# Antibody mutations at the DivIB POTRA interface

The target is the POTRA domain of cell division protein DivIB from Streptococcus pyogenes serotype M2.

Target sequence: SKKKEFSVRGNHQTNLDELIKASKVKASDYWLTLLISPGQYERPILRTIPWVKSVHLSYHFPNHFLFNVIEF

Starting Fv, numbered sequentially along each chain: VH: QVQLQQSGPRLVRPSQTLSLTCAISGDSVSSSSSIWSWIRQSPSRGLEWLGRTVFLPNIPNKYAVSVESRITVNPDTSRNQFTLQLNSVTPEDTALYYCARIDFSEGPGTAFDYWGQGTLVTVSS VL: QSALTQPASVSGSPGQSITISCTGTSSDVGSGYYLHWYQQHPDKAPKVLLYEVSKRPSGVSSRFSGSKSGNTASLTISGLQAEDQADYHCQSVPYGMISVFGGGTKLTVL

Every structure and binding change here is a computer prediction rather than a measurement.

## Heavy-chain leucine 56 to alanine, light-chain tyrosine 95 to serine

The starting antibody is our first reference. Its heavy-chain Leu56 rests against target Tyr30 and Leu32, while light-chain Tyr95 touches target Pro38 and Glu42 and hydrogen-bonds to Glu42 and the Gly39 backbone. On this prediction, shortening both side chains would make binding weaker.

The mutant cannot be placed reliably on the target. Lost contact surface is a plausible cause, but either mutation could be responsible, and neither is kept.

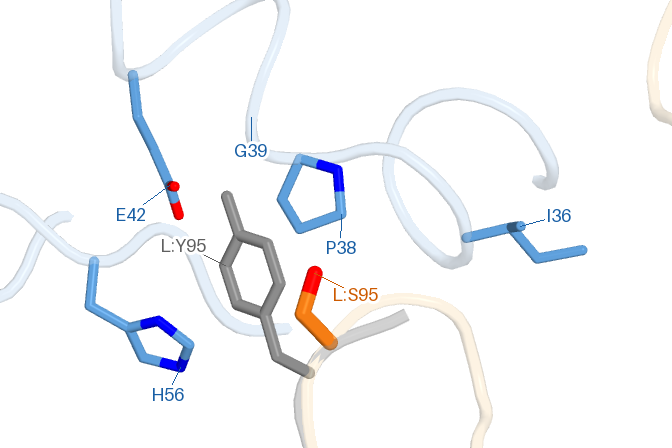
Light-chain tyrosine 95 to serine near target Pro38, Gly39 and Glu42, with the old side chain gray, the new one orange and the target blue. These views use one predicted model apiece and draw its polar contacts as dashes; only those that persist from model to model count as bonds in the text.

## Heavy-chain leucine 56 to histidine, light-chain glycine 96 to tyrosine

Heavy-chain Leu56 offers target Tyr30 and Leu32 a nonpolar surface, and light-chain Gly96 only grazes target Ile36. The predicted affinity with these mutations trails the reference's by a wide margin, so both are dropped.

There is no dependable structure to inspect. Histidine may be too polar for that patch, or tyrosine too bulky for the space around the glycine.

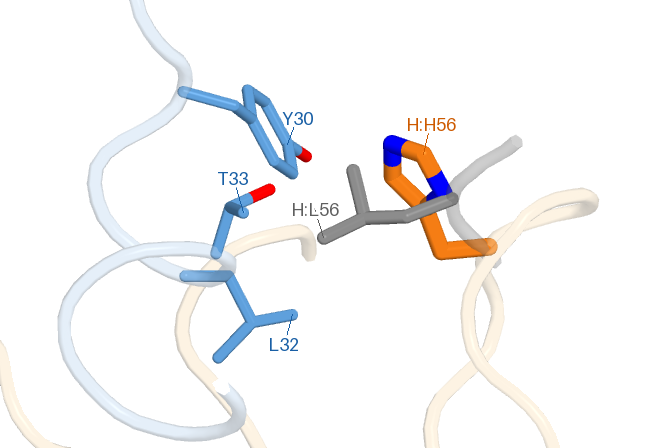
Heavy-chain leucine 56 to histidine beside target Tyr30, Leu32 and Thr33.

## Heavy-chain phenylalanine 104 to proline and glycine 107 to leucine

In CDR-H3, Phe104 contacts target Trp31, Leu32, Leu35 and Tyr59, with a hydrogen bond from its backbone to Tyr59. Heavy-chain Gly107 hardly reaches target Phe61. The model suggests these mutations may render the antibody far more potent at binding, and this design becomes the reference.

Pro104 retains phenylalanine's partners and the hydrogen bond, while Leu107 settles against target Phe61. Heavy-chain Pro57 and Ser105 pick up target Tyr30 and Trp31, respectively, although heavy-chain Val54 leaves target Leu32. Proline probably steadies the loop while leucine covers an aromatic surface, but this design cannot separate their contributions.

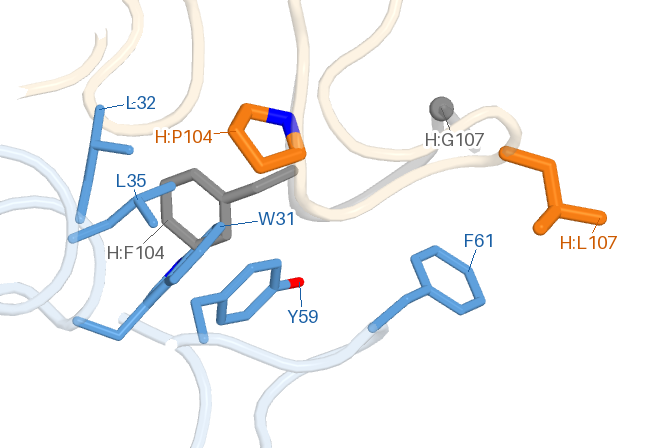
Heavy-chain phenylalanine 104 to proline and glycine 107 to leucine, with target Trp31, Leu32, Leu35, Tyr59 and Phe61.

## Heavy-chain glycine 109 to threonine

Gly109, also in CDR-H3, makes only glancing contact with target Phe61. As modelled, threonine would make binding stronger, so it joins the reference.

Thr109 sits against Phe61, giving that ring another partner alongside heavy-chain Leu107. Its methyl-bearing side chain likely supplies packing surface that glycine lacks.

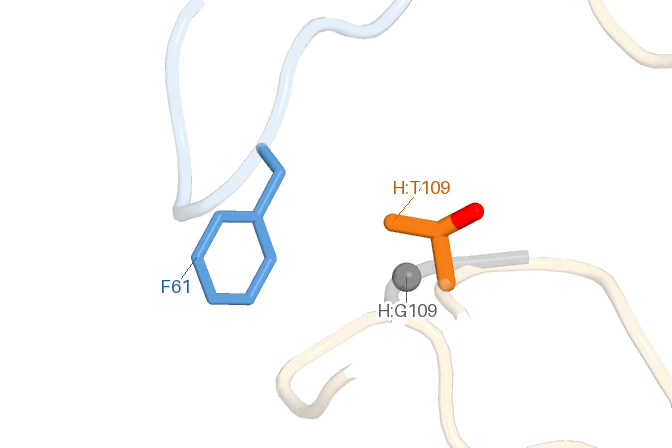
Heavy-chain glycine 109 to threonine beside target Phe61.

## Heavy-chain isoleucine 35 to leucine, light-chain tyrosine 95 to glycine

Heavy-chain Ile35, in CDR-H1, meets target Leu32 and Ile36, while light-chain Tyr95 engages target Pro38 and Glu42. The computed affinity of this design probably falls below that of the reference, which stays unchanged.

Heavy-chain Leu35 keeps both partners, but light-chain Gly95 has no consistent contact, and heavy-chain Arg52 loses target Ile36. New hydrogen bonds from light-chain Tyr33 to target Tyr59 and His60 apparently do not compensate. Altered side-chain branching or a looser CDR-L3 could be responsible.

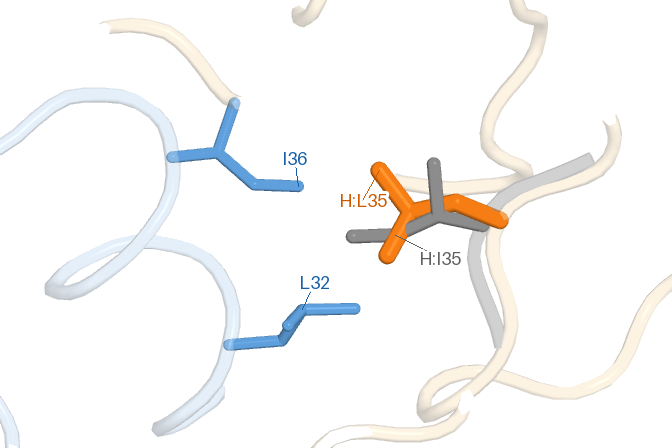
Heavy-chain isoleucine 35 to leucine with target Leu32 and Ile36.

## Heavy-chain serine 105 to lysine

Ser105 lies in CDR-H3 against target Trp31. Lysine is predicted to leave the antibody about as potent a binder as the reference, and is not kept.

Lys105 still touches Trp31 and adds a hydrogen bond to target Ser1. A bond to a potentially mobile chain end may barely repay the cost of ordering a long side chain.

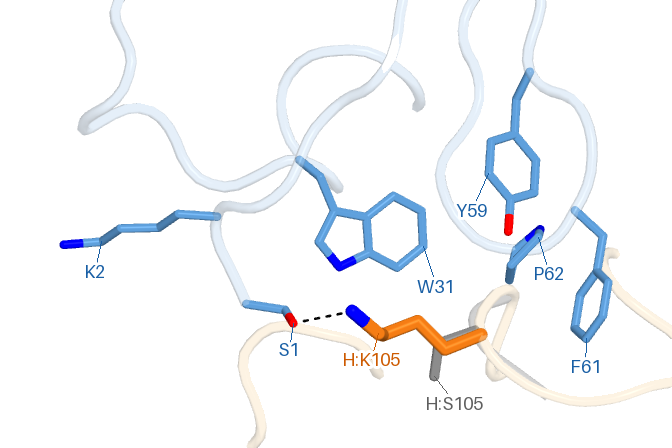
Heavy-chain serine 105 to lysine near target Ser1, Lys2 and Trp31.

## Light-chain tyrosine 95 to serine

Tyr95, in CDR-L3, leans on target Pro38 and Glu42 and hydrogen-bonds to the latter. On this prediction, serine would make essentially no difference to binding, and the reference keeps tyrosine.

Ser95 only brushes Pro38, and heavy-chain Arg52 loses target Ile36, so these interactions seem dispensable. That casts suspicion on heavy-chain leucine 56 to alanine in the first design, although the background has since changed.

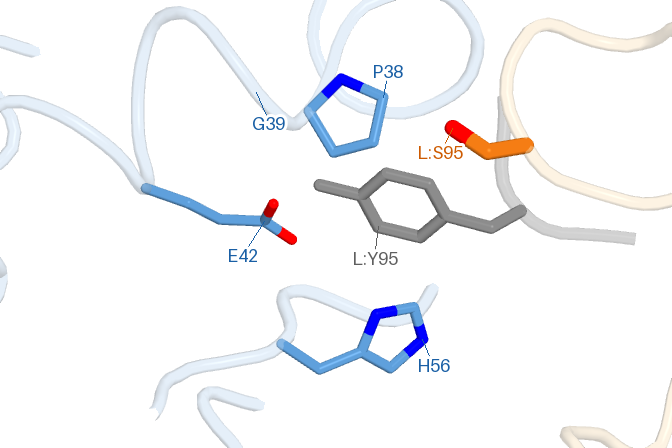
Light-chain tyrosine 95 to serine with target Pro38, Gly39, Glu42 and His56.

## Heavy-chain proline 57 to tyrosine, light-chain glycine 96 to phenylalanine

Heavy-chain Pro57, in CDR-H2, contacts target Tyr30, and light-chain Gly96 skims target Leu35, Ile36 and Pro38. The expected affinity of this pair lies far below the reference's, so it is discarded.

Tyr57 finds no stable partner. Phe96 forms a backbone-to-backbone hydrogen bond with target Ile36, but heavy-chain Ile35 and Arg52 both lose that residue, and Ile35 also loses target Leu32. The added bulk may disturb the hydrophobic fit more than new contacts can offset.

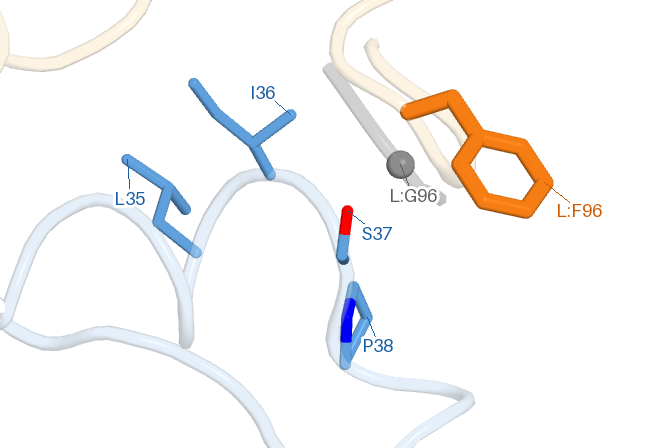
Light-chain glycine 96 to phenylalanine beside target Leu35, Ile36, Ser37 and Pro38.

## Heavy-chain proline 104 to phenylalanine, light-chain tyrosine 33 to histidine

Heavy-chain Pro104 nestles among target Trp31, Leu32 and Leu35, whereas light-chain Tyr33 has no persistent contact in this reference. By the calculation, these mutations may leave the antibody a far less potent binder, and neither is retained.

The resulting geometry is uncertain. Since Tyr33 is barely involved, losing proline's restraint on the loop is the likelier cause, though it is not isolated.

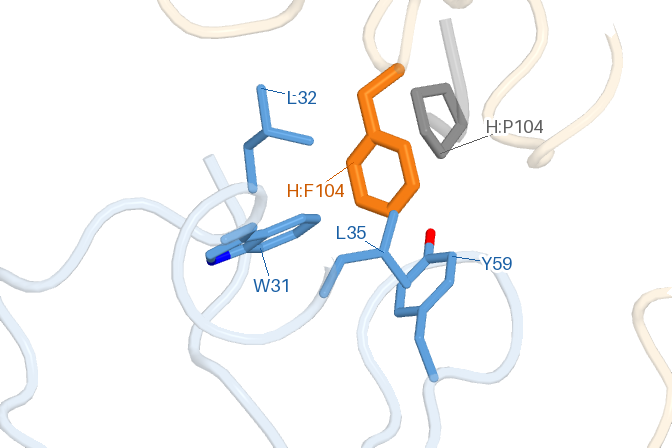
Heavy-chain proline 104 to phenylalanine among target Trp31, Leu32, Leu35 and Tyr59.

## Heavy-chain proline 104 to histidine and leucine 107 to glycine

Pro104 touches target Trp31, Leu32 and Leu35, and Leu107 covers target Phe61. In the model, replacing both would make binding much weaker, so the reference stands.

His104 preserves the backbone hydrogen bond to target Tyr59 but loses Leu35, while Gly107 scarcely touches Phe61. Heavy-chain Pro57 and Ser105 also lose their contacts. Despite some new packing elsewhere, the loop seems to need its nonpolar fit as well as that bond.

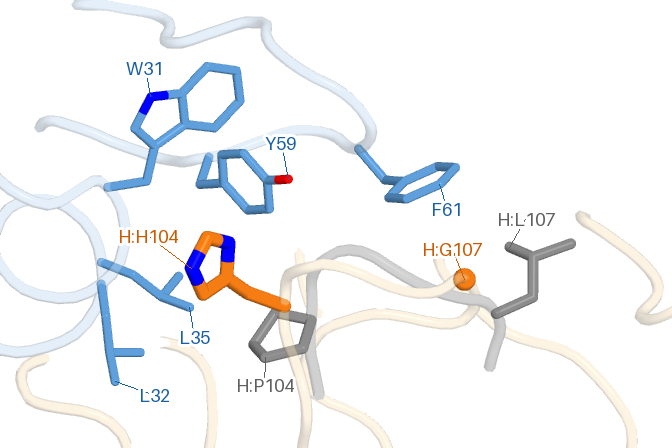
Heavy-chain proline 104 to histidine and leucine 107 to glycine, with target Trp31, Leu35, Tyr59 and Phe61.

## Heavy-chain proline 104 to phenylalanine, light-chain methionine 97 to phenylalanine

Both original residues touch target Leu35, and light-chain Met97 also reaches target Ile36. The modelled affinity with both phenylalanines falls well short of the reference's, and the design is set aside.

No trustworthy arrangement emerges to explain this large drop. Rigid rings might crowd the target helix, or losing proline might be enough by itself.

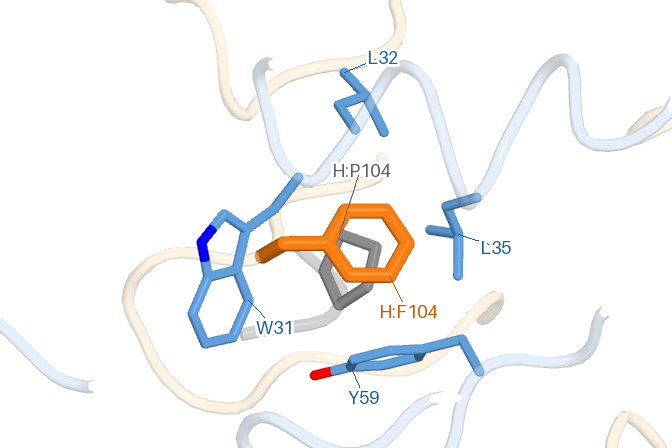
Heavy-chain proline 104 to phenylalanine beside target Trp31, Leu32, Leu35 and Tyr59.

## Heavy-chain valine 54 to isoleucine, light-chain glycine 96 to isoleucine

Heavy-chain Val54, in CDR-H2, presses on target Ile36, which light-chain Gly96 lightly touches. These mutations are predicted to render the antibody far less potent at binding, so neither carries forward.

The new contacts cannot be assigned confidently. Every replacement of Gly96 so far accompanies a large predicted loss, suggesting a need for its small size or backbone freedom, though each comes with a second mutation.

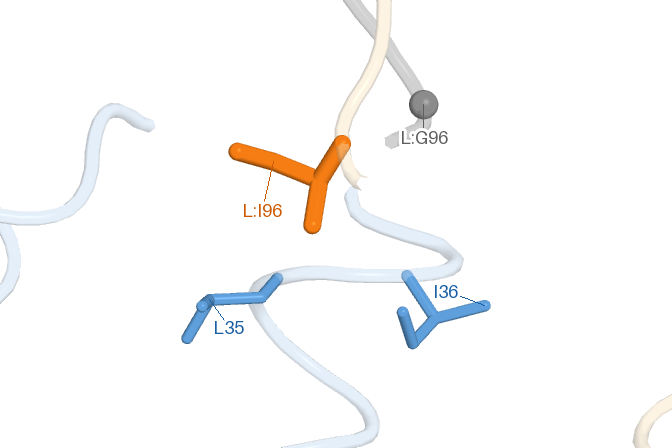
Light-chain glycine 96 to isoleucine near target Leu35 and Ile36, with the old binder overlaid on the new pose.

## Light-chain tyrosine 34 to phenylalanine

Tyr34, in CDR-L1, lies against target Leu35 and Tyr59 and hydrogen-bonds to the Tyr59 backbone. On this prediction, removing its hydroxyl would make binding slightly stronger, and the design becomes the reference.

Phe34 keeps both packing partners without the bond, and the heavy-chain Ser105 backbone gains a hydrogen bond to target Lys2. The ring seems to be what matters, perhaps because the hydroxyl's bond does not repay its removal from water.

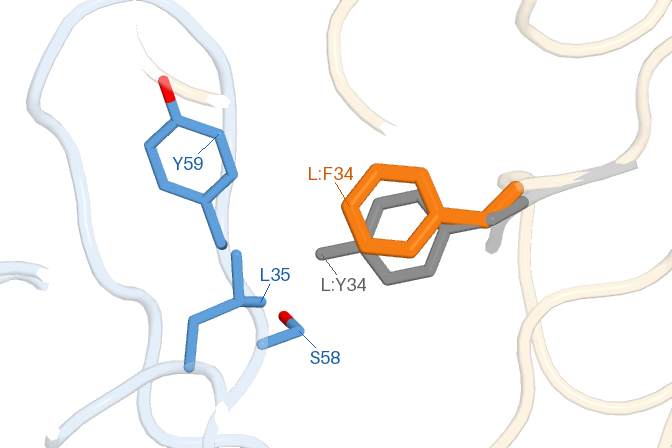
Light-chain tyrosine 34 to phenylalanine with target Leu35, Ser58 and Tyr59.

## Heavy-chain proline 104 to methionine and leucine 107 to glycine

Pro104 meets target Trp31, Leu32 and Leu35 and bonds through its backbone to Tyr59, while Leu107 contacts target Phe61. The computed affinity of this design trails far behind that of the reference, which is retained.

The antibody shifts on the target. Met104 keeps the helix contacts but loses the hydrogen bond, Gly107 leaves Phe61, and heavy-chain Leu56 and Pro57 leave target Tyr30. Greater flexibility at both positions may let CDR-H3 settle differently.

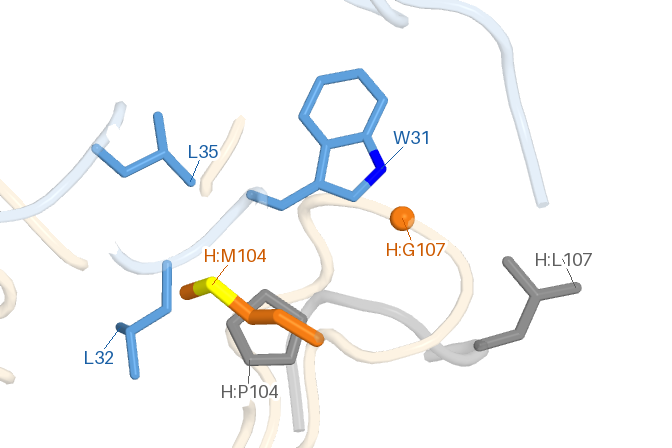
Heavy-chain proline 104 to methionine and leucine 107 to glycine near target Trp31, Leu32 and Leu35, with the old binder overlaid on the new pose.

## Heavy-chain glutamate 106 to methionine, light-chain tyrosine 33 to leucine

Heavy-chain Glu106 grazes target Phe61. In this reference, light-chain Tyr33 rests on target His60 and hydrogen-bonds to it and Tyr59. The model suggests these mutations may leave binding about equally potent, and they are not adopted.

Met106 remains peripheral, Leu33 hardly reaches His60, and heavy-chain Ser105 loses its bond to target Lys2. These polar contacts appear to contribute little, unless the mutations offset each other.

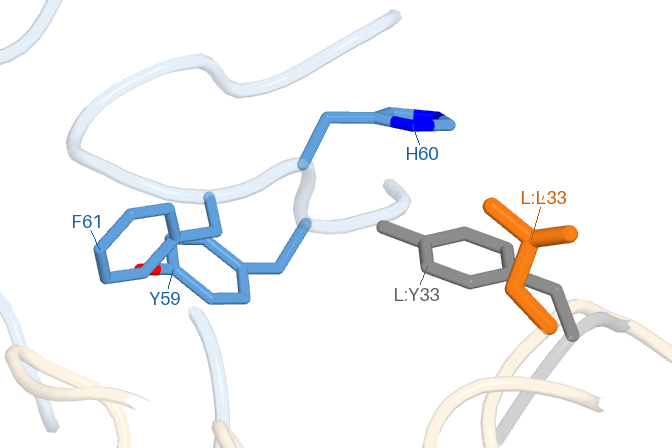
Light-chain tyrosine 33 to leucine beside target Tyr59, His60 and Phe61.

## What this target wants from a binder

The best design combines heavy-chain Pro104, Leu107 and Thr109 with light-chain Phe34. Its predicted binding is far stronger than the starting antibody's, with moderate confidence in the interface.

Final sequence: VH: QVQLQQSGPRLVRPSQTLSLTCAISGDSVSSSSSIWSWIRQSPSRGLEWLGRTVFLPNIPNKYAVSVESRITVNPDTSRNQFTLQLNSVTPEDTALYYCARIDPSELPTTAFDYWGQGTLVTVSS VL: QSALTQPASVSGSPGQSITISCTGTSSDVGSGYFLHWYQQHPDKAPKVLLYEVSKRPSGVSSRFSGSKSGNTASLTISGLQAEDQADYHCQSVPYGMISVFGGGTKLTVL

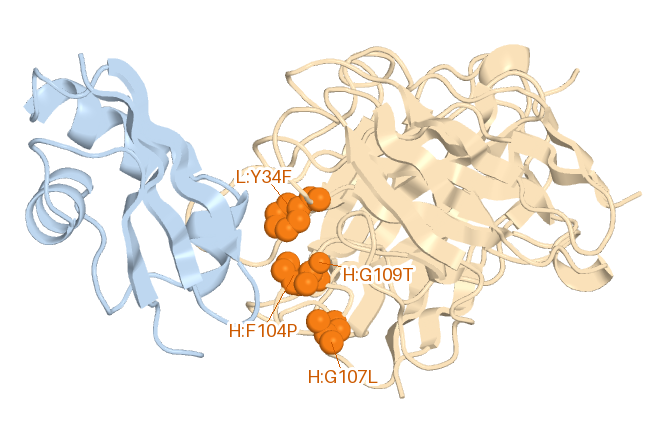
The final complex, with the target pale blue, the binder pale orange and the mutated side chains as orange spheres.

The predictions favor close nonpolar packing centered on CDR-H3. That means a compact, rigid proline at heavy-chain 104 against target Trp31, Leu32 and Leu35, with its backbone bonded to Tyr59, and leucine and threonine at heavy-chain 107 and 109 covering target Phe61. A plain aromatic ring at light-chain 34 is slightly preferred beside target Leu35 and Tyr59.

They also favor keeping hydrophobic heavy-chain Ile35, Val54, Leu56 and Pro57 and light-chain Met97 along the target stretch from Tyr30 to Ile36, though that evidence comes from paired mutations. With the same caveat, they argue against enlarging light-chain Gly96, replacing heavy-chain Pro104 or returning heavy-chain Leu107 to glycine. Side-chain hydrogen bonds from heavy-chain 105 and light-chain 33, 34 and 95 appear to add little predicted affinity.